Editing a nanobody against a DUF5615 domain-containing protein

The target is a DUF5615 domain-containing protein from Alphaproteobacteria, and the sequence used may represent just one of its domains.

Target sequence: MRFLADECCPKAVVDRLRADGHDVRYAAETDHRAADEDLLRVANAEDRFIVTEDFDFGDMLIRDRLPAVGAIILYLPKLDPQERAARLAVVLAEPGFDPRGALAIVESRRVRQRKLEWS

Starting binder, a 122-residue nanobody (VHH): QVQLQESGGGSVQAGGSLTLSCAASGYNYFILDMGWFRQAPGKENEGVAAISMFDGDTTYADSVKGRFTISRDNAKDTVYLRMNSLKPEDTAIYYCASLAVPRRSGTARIYWGQGTQVTVSS

The predicted pose of the binder on its target:
């Protein structure tokens, strides 16, 4: 898959995604201090799913209805960064998981997912 | 911060019905879940029902399954608890709760309403 990870995304998560063969653009490396709307625009232009721990992306997609390829919010406050990376890798490997056109919230024992609608 | 406004409490005879509502207001939060807790005199606070404001998934305490129904209206950020076949043991103060993530925070917090009394007489 192709991803854009925002600055809040742990480096361990990005490293694991790359090790598993995913194409990851990491904002901490290339888009330092970019606004969330600018990152979303880049992600859409490059056909990338957003990966973040920041629920402000949730507001942009659900409340403001900005278009996205898809997005994943990691909500794993009790896990360390390596454990967060491992959890996302398990979720991505599940046959039924498809975040295209959706916002997914990844928790320790479940994934919440909502289809995106934009105007 | 999220502010919670409860309504619908009151007194009813056993076998009766009540519907509680709770409206969330505020800005700079992402609401994950809303639900109801209750505390009867001399007892610990217990969860009654919860619903994901994100995907609508519901959970219920065993003591209320089949009698209580939680539902949501996302357009109004409001949840409802329809309580049927009420029993005297359902008498309690019912508290609305919201699990929400403040903007620019990585951690959800629980926000509480003021509580509303439900009294079920024999």
């Amino acid at each position: 898959m192709r991803f854009l990870a925002d600055e809040c995304c742990p480096k361990a998560v990005v490293d694991r995604l790359r090790a598993d063969g995913h194409d990851v653009r990491y904002a901490a490396e290339t888009d330092h201090r970019a606004a969330d709307e600018d990152l979303l625009r880049v992600a859409n232009a490059e056909d990338r799913f957003i990966v973040t721990e920041d629920f402000d992306f949730g507001d942009m997609l659900i409340r403001d209805r900005l278009p996205a390829v898809g997005a994943i919010i990691l909500y794993l406050p009790k896990l360390d960064p390596q454990e967060r990376a491992a959890r996302l890798a398990v979720v991505l490997a599940e046959p039924g998981f498809d975040p295209r056109g959706a916002l997914a919230i990844v928790e320790s024992r479940r994934v919440r997912q909502r289809k995106l609608e934009w105007s | 911060q999220v502010q919670l406004q409860e309504s619908g409490g009151g007194s009813v005879q056993a076998g009766g019905s009540l519907t509680l509502s709770c409206a969330a207001s505020g800005y700079n939060y992402f609401i994950l879940d809303m639900g109801w807790f209750r505390q009867a005199p001399g007892k610990e606070n217990e969860g009654v029902a919860a619903i994901s404001m994100f995907d609508g998934d519901t959970t219920y305490a065993d003591s209320v399954k089949g009698r209580f129904t939680i539902s949501r209206d996302n357009a109004k950020d409001t949840v409802y608890l329809r309580m049927n076949s009420l029993k005297p043991e359902d008498t309690a103060i019912y508290y609305c709760a919201s699990l929400a993530v403040p903007r620019r925070s990585g951690t959800a917090r629980i926000y509480w309403g003021q509580g509303t009394q439900v009294t079920v007489s024999s």

The site spanned a helical stretch of the target (Phe55, Asp56, Gly58, Asp59, Ile62), strand residues (Ile105 and Arg110 through Arg114) and the loop residue Tyr75. It thus offered acidic, basic and hydrophobic surfaces. All structures were predicted, and the binding outcomes were computed from their interfaces, not measured.

Each round edited the reference, meaning the best design so far. Edited residues belong to the binder, and their contact partners belong to the target. Numbering is sequential along each chain and follows no antibody scheme.

Round 1. L32H, F54A and R103K altered all three CDR loops. Leu32 lay against target Phe55 and made a backbone hydrogen bond to Arg112. Phe54 covered Leu103, Ile105 and Arg112 through Arg114, while Arg103 formed salt bridges with Asp56 and Asp59, close to the like-charged Arg63. The variant was predicted to bind far worse and was discarded. It had no reliable pose, but stripping Phe54 down to a methyl group plausibly left a hydrophobic patch uncovered.

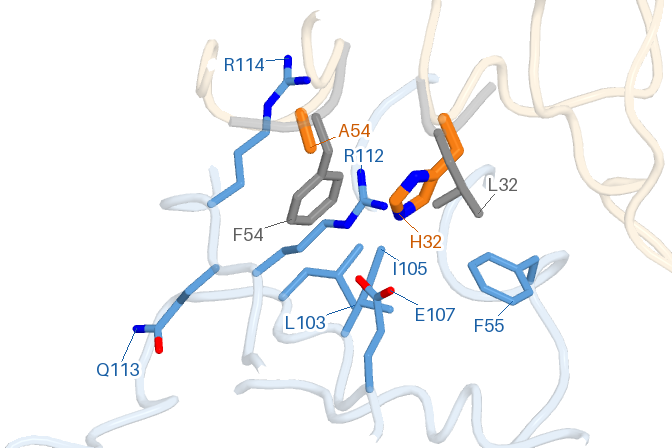
F54A and L32H laid onto the reference pose near target Phe55, Ile105 and Arg112, with old side chains gray, new ones orange and target residues blue. The close-ups each come from a single predicted structure, whose polar contacts are dashed; a bond that most other predictions lack is treated as absent in the text.

Round 2. L32Y and V101L enlarged two side chains that both rested on target Phe55. Predicted binding was reduced, and the reference stayed. The model could not place the variant with confidence, so crowding around Phe55 is only a possible explanation.

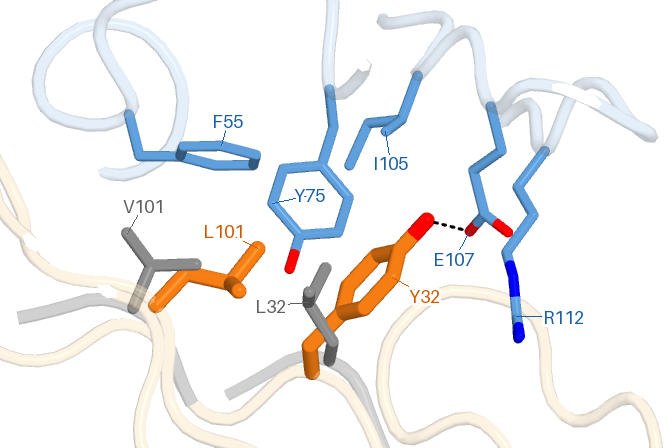
L32Y and V101L near target Phe55, Tyr75 and Arg112.

Round 3. F30M, F54H and V101T changed three hydrophobic contacts: Phe30 with target Phe55 and Gly58, Phe54 with the strand surface around Ile105, and Val101 with Phe55. The set was predicted to impair binding severely and was dropped. No dependable pose emerged. Histidine and threonine may have brought polar atoms to surfaces better suited to hydrocarbon.

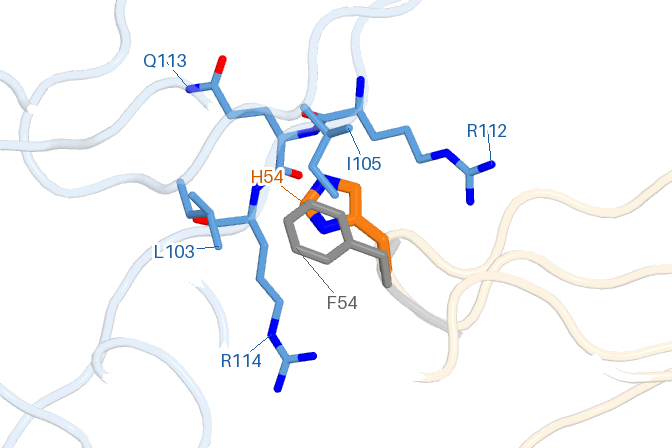
F54H laid onto the reference pose beside target Leu103, Ile105 and Arg112 through Arg114.

Round 4. Y29H, L32S and R104Y were combined. Tyr29 only grazed target Asp59 and Arg63, and Arg104 grazed Asp56, whereas Leu32 sat against Phe55. Predicted binding fell sharply, so none was kept. The pose was uncertain, though the loss of leucine's hydrophobic bulk is a reasonable suspect.

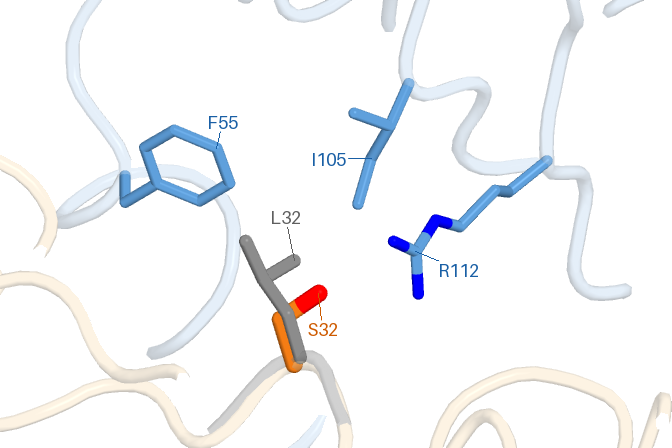
L32S laid onto the reference pose near target Phe55, Ile105 and Arg112.

Round 5. L32A and V101I shrank one of the side chains touching target Phe55 and enlarged the other. This pair was predicted to bind much worse and was rejected. With no trustworthy pose, the cause remained open, but keeping both positions nonpolar was evidently not enough.

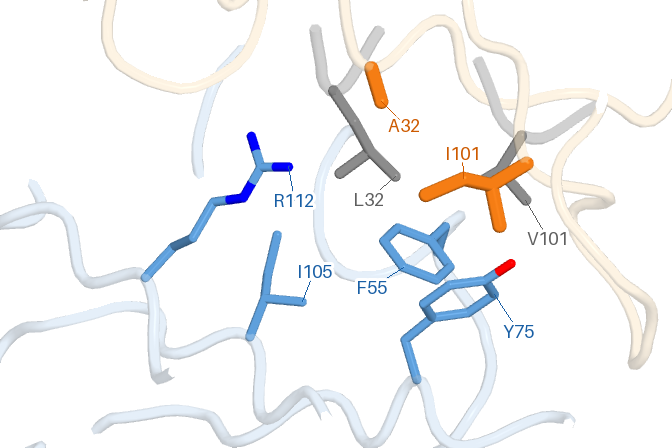
V101I and L32A near target Phe55 and Tyr75.

Round 6. L32V, S52Q and R104K changed the leucine on target Phe55, a serine that hydrogen-bonded to Arg112, and an arginine at the fringe of Asp56. Predicted binding was greatly reduced, and the reference stood. The variant lacked a credible pose. Valine may have reached too little of the surface, or glutamine may have been too long to reproduce the serine's bond.

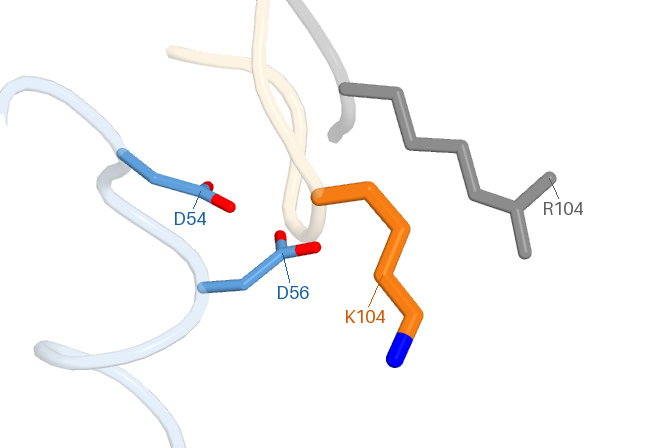
R104K laid onto the reference pose near target Asp54 and Asp56.

Round 7. Y29N, S52K and V101L replaced a light contact with target Asp59 and Arg63, the hydrogen bond donor or acceptor facing Arg112, and a contact with Phe55. The edits were predicted to impair binding heavily and were set aside. No pose was firm enough to interpret, although a lysine facing Arg112 would be expected to suffer charge repulsion.

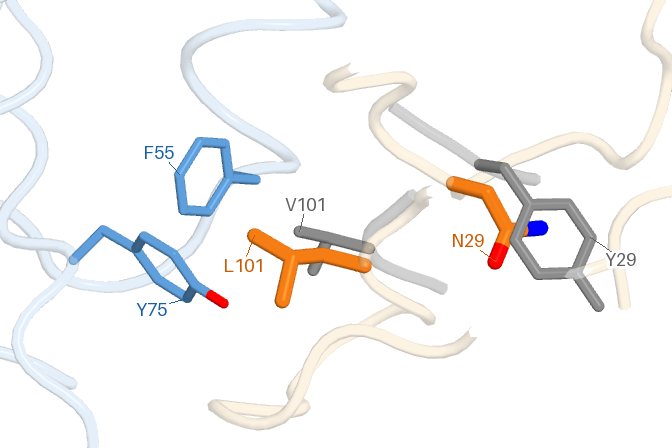
V101L and Y29N with target Phe55 and Tyr75.

Round 8. V101L, R103N and G106Y all fell in CDR3. Val101 touched target Phe55, Arg103 paired with Asp56 and Asp59, and Gly106 brushed Tyr75. The variant was predicted to bind worse and was not retained. Leu101 reached both Phe55 and Tyr75. Tyr106 lay against Glu53, Tyr75, Leu76 and Pro77 and added hydrogen bonds, and binder Arg104 picked up Asp56. However, Asn103 held no steady contact, and binder Leu32 and Ala108 lost their packing on Phe55 and Tyr75, respectively. The new contacts apparently did not make up for those lost.

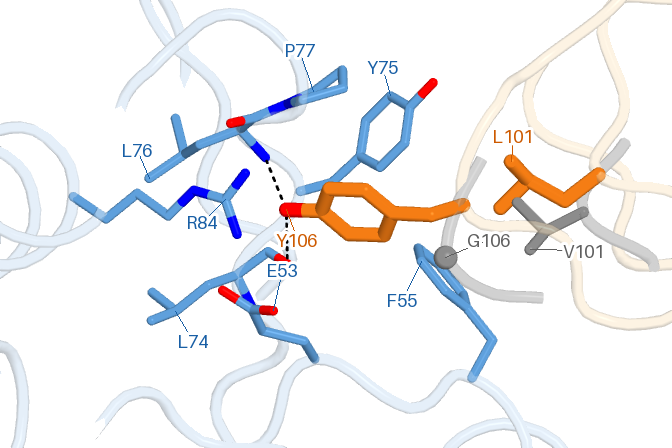
G106Y and V101L among target Glu53, Phe55 and Leu74 through Pro77.

Round 9. S52T, D55L and R103Y altered the serine bonded to target Arg112, an aspartate skimming Arg112 and Gln113, and the arginine paired with Asp56 and Asp59. Predicted binding was far weaker, and the edits were abandoned. The pose was unresolved, but two charges that complemented nearby target residues had been removed, which may have contributed.

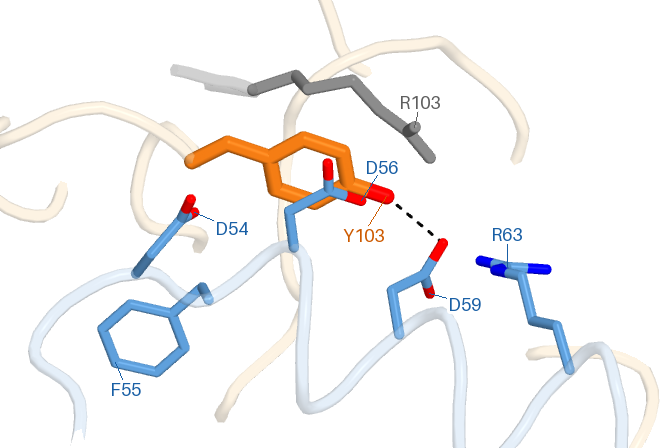
R103Y near target Asp56, Asp59 and Arg63.

Round 10. S52D, S105G and T107I were made together. Ser52 hydrogen-bonded to target Arg112, Ser105 had no lasting contact, and Thr107 lightly met Tyr75. The combination was predicted to impair binding, leaving the reference in place. Yet Asp52 formed salt bridges with Arg110 and Arg112, Ile107 met Pro77, and Gly105 stayed free. Binder Asp55 gained Arg110 and Val101 gained Tyr75, while Leu32 left Phe55 and framework Arg72 approached target Arg114. That repulsion, or the cost of burying another charge, may have offset the gains, but the contacts gave no clear answer.

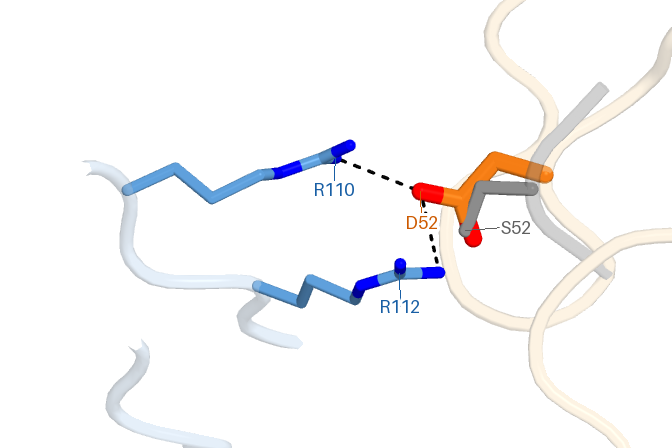
S52D beside target Arg110 and Arg112.

Round 11. L99Y and R109E changed two CDR3 residues, neither of which had a steady target contact. The pair was predicted to improve binding and became the reference. Tyr99 just reached target Tyr75, Glu109 made no stable contact, and binder Leu32 moved its packing from Phe55 to Arg112. These small changes did not readily explain the gain, which might have come indirectly from loop shape or overall charge.

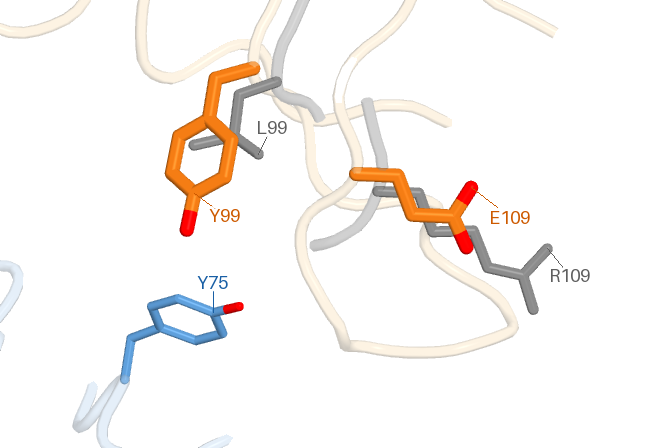
L99Y and R109E with target Tyr75.

Round 12. F30N and R103K came next. In the new reference, Phe30 touched target Phe55, Gly58 and Ile105, and Arg103 paired with Asp59 near Arg63. The variant was predicted to bind far worse and was discarded. Its placement was unreliable. Exchanging an aromatic ring for a small polar amide seemed the likelier cause, since lysine preserved the charge at 103.

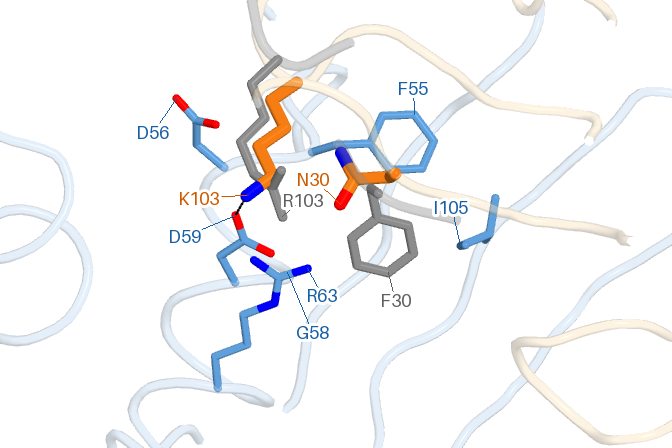
R103K and F30N near target Phe55, Gly58, Asp59 and Ile105.

Round 13. F54I, R103K and R104K each preserved the broad character of a side chain. Phe54 covered target Leu103, Ile105 and Arg112 through Arg114, Arg103 paired with Asp59, and Arg104 had no persistent partner. Predicted binding was improved, and all three were carried forward. Ile54 kept Ile105, Arg112 and Gln113, Lys103 lay against Asp56, and Lys104 stayed free. Binder Met53 gained a backbone hydrogen bond to Arg114, Phe30 reached Ile62, and Leu32 shifted back from Arg112 to Phe55. A smaller but still substantial hydrophobe at 54 may have let CDR2 settle closer, though no edit was isolated. The result also showed that R103K could be tolerated.

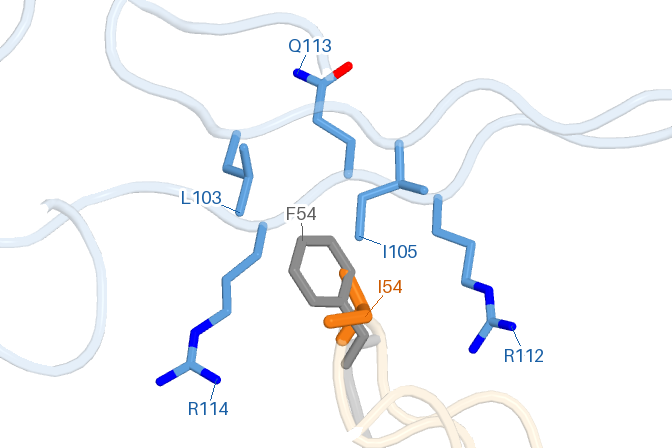
F54I against target Leu103, Ile105 and Arg112 through Arg114.

Round 14. S52L, Y99D and V101W replaced the serine bonded to target Arg112, the tyrosine at the edge of Tyr75, and the valine on Phe55. Predicted binding dropped steeply, and the reference was retained. No convincing pose was found. Leucine could not make the serine's side-chain hydrogen bond, and tryptophan may have been too large for its space.

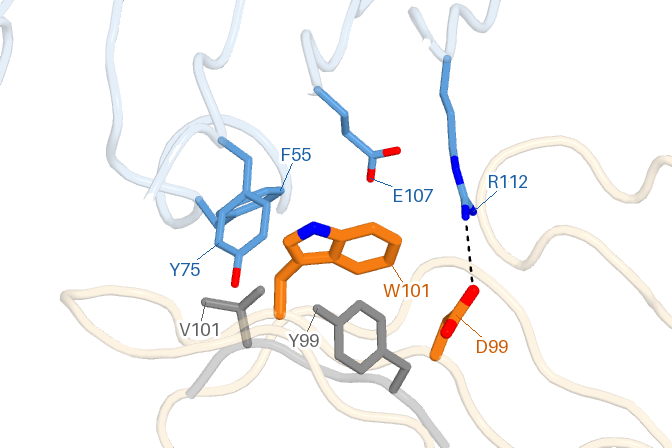
V101W and Y99D near target Phe55, Tyr75 and Arg112.

Round 15. L32F, D33E and D55W enlarged three residues around target Arg112. Leu32 bonded to it through its backbone while touching Phe55, Asp33 formed salt bridges with it and Arg110, and Asp55 rested against it. The set was predicted to impair binding greatly and was rejected. The pose shifted: Phe32 kept only Phe55, Glu33 had no steady partner, and Trp55 spread over Ile105, Arg112 and Arg114. Despite some new contacts, including a salt bridge from binder Asp57 to Arg112, Ser52 lost its hydrogen bond and Phe30 lost Ile62 and Ile105. The added bulk probably displaced a closely fitted polar network.

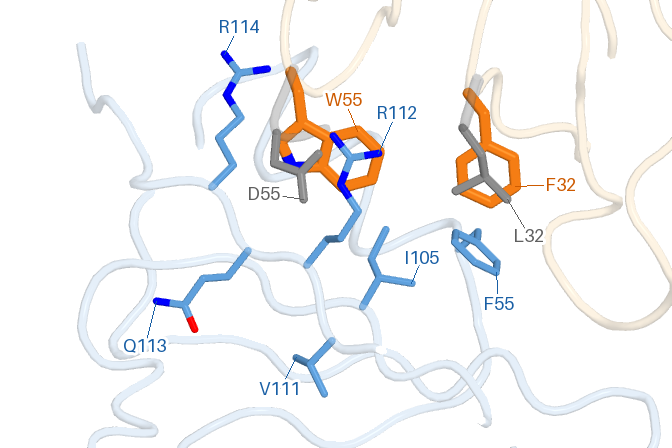
D55W and L32F near target Phe55, Ile105, Arg112 and Arg114.

Round 16. Y29M, P102D and A108G were combined. Tyr29 brushed target Asp59, Pro102 had no steady contact, and Ala108 both leaned on Tyr75 and hydrogen-bonded to it through its backbone. The variant was predicted to bind better and became the reference. Met29 and Asp102 made no lasting contacts, while Gly108 kept the backbone bond. Binder Tyr99 now packed against and hydrogen-bonded to Tyr75, and Leu32 moved there from Phe55. Removing alanine's methyl group may have made room, although the edits were not tested separately.

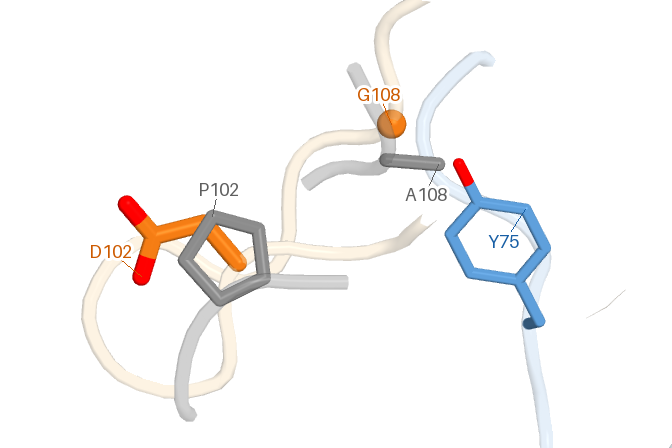
A108G and P102D with target Tyr75.

The best design overall carried Y29M, F54I, L99Y, P102D, R103K, R104K, A108G and R109E. It was predicted to bind far better than the start, with a confidently modelled interface.

Final sequence: QVQLQESGGGSVQAGGSLTLSCAASGYNMFILDMGWFRQAPGKENEGVAAISMIDGDTTYADSVKGRFTISRDNAKDTVYLRMNSLKPEDTAIYYCASYAVDKKSGTGEIYWGQGTQVTVSS

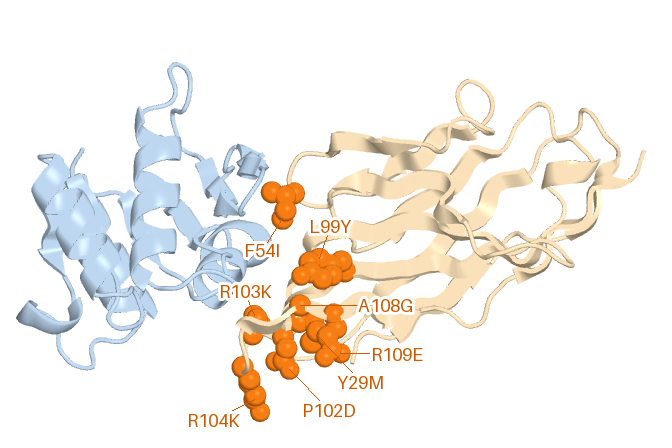
The final complex, with the target pale blue, the binder pale orange and the side chains that differ from the start shown as orange spheres.

The predictions favored a binder that matched each part of this site. Target Phe55 was covered by binder Phe30 and Val101, and the neighboring Asp56 and Asp59 suited a positive side chain at 103, finally lysine. Target Tyr75 was surrounded by Leu32, Tyr99 and Val101, with a backbone bond from Gly108. On the strands, Ile105 suited a sizeable hydrophobe such as Ile54. Target Arg110 and Arg112 were met by aspartates at binder positions 33, 55 and 57 and by the small hydroxyl of Ser52, while the backbones of Leu32 and Met53 bonded to Arg112 and Arg114, respectively.

Because edits came in groups, the cautions are inferences. Every variant that changed binder Phe30, Leu32, Asp33, Ser52, Asp55 or Val101 was predicted to bind worse, as were those with alanine or histidine at 54 or a neutral residue at 103. The predictions favored preserving that core, avoiding extra bulk around target Arg112, and exploring its margins, without assuming that more contacts meant a better design.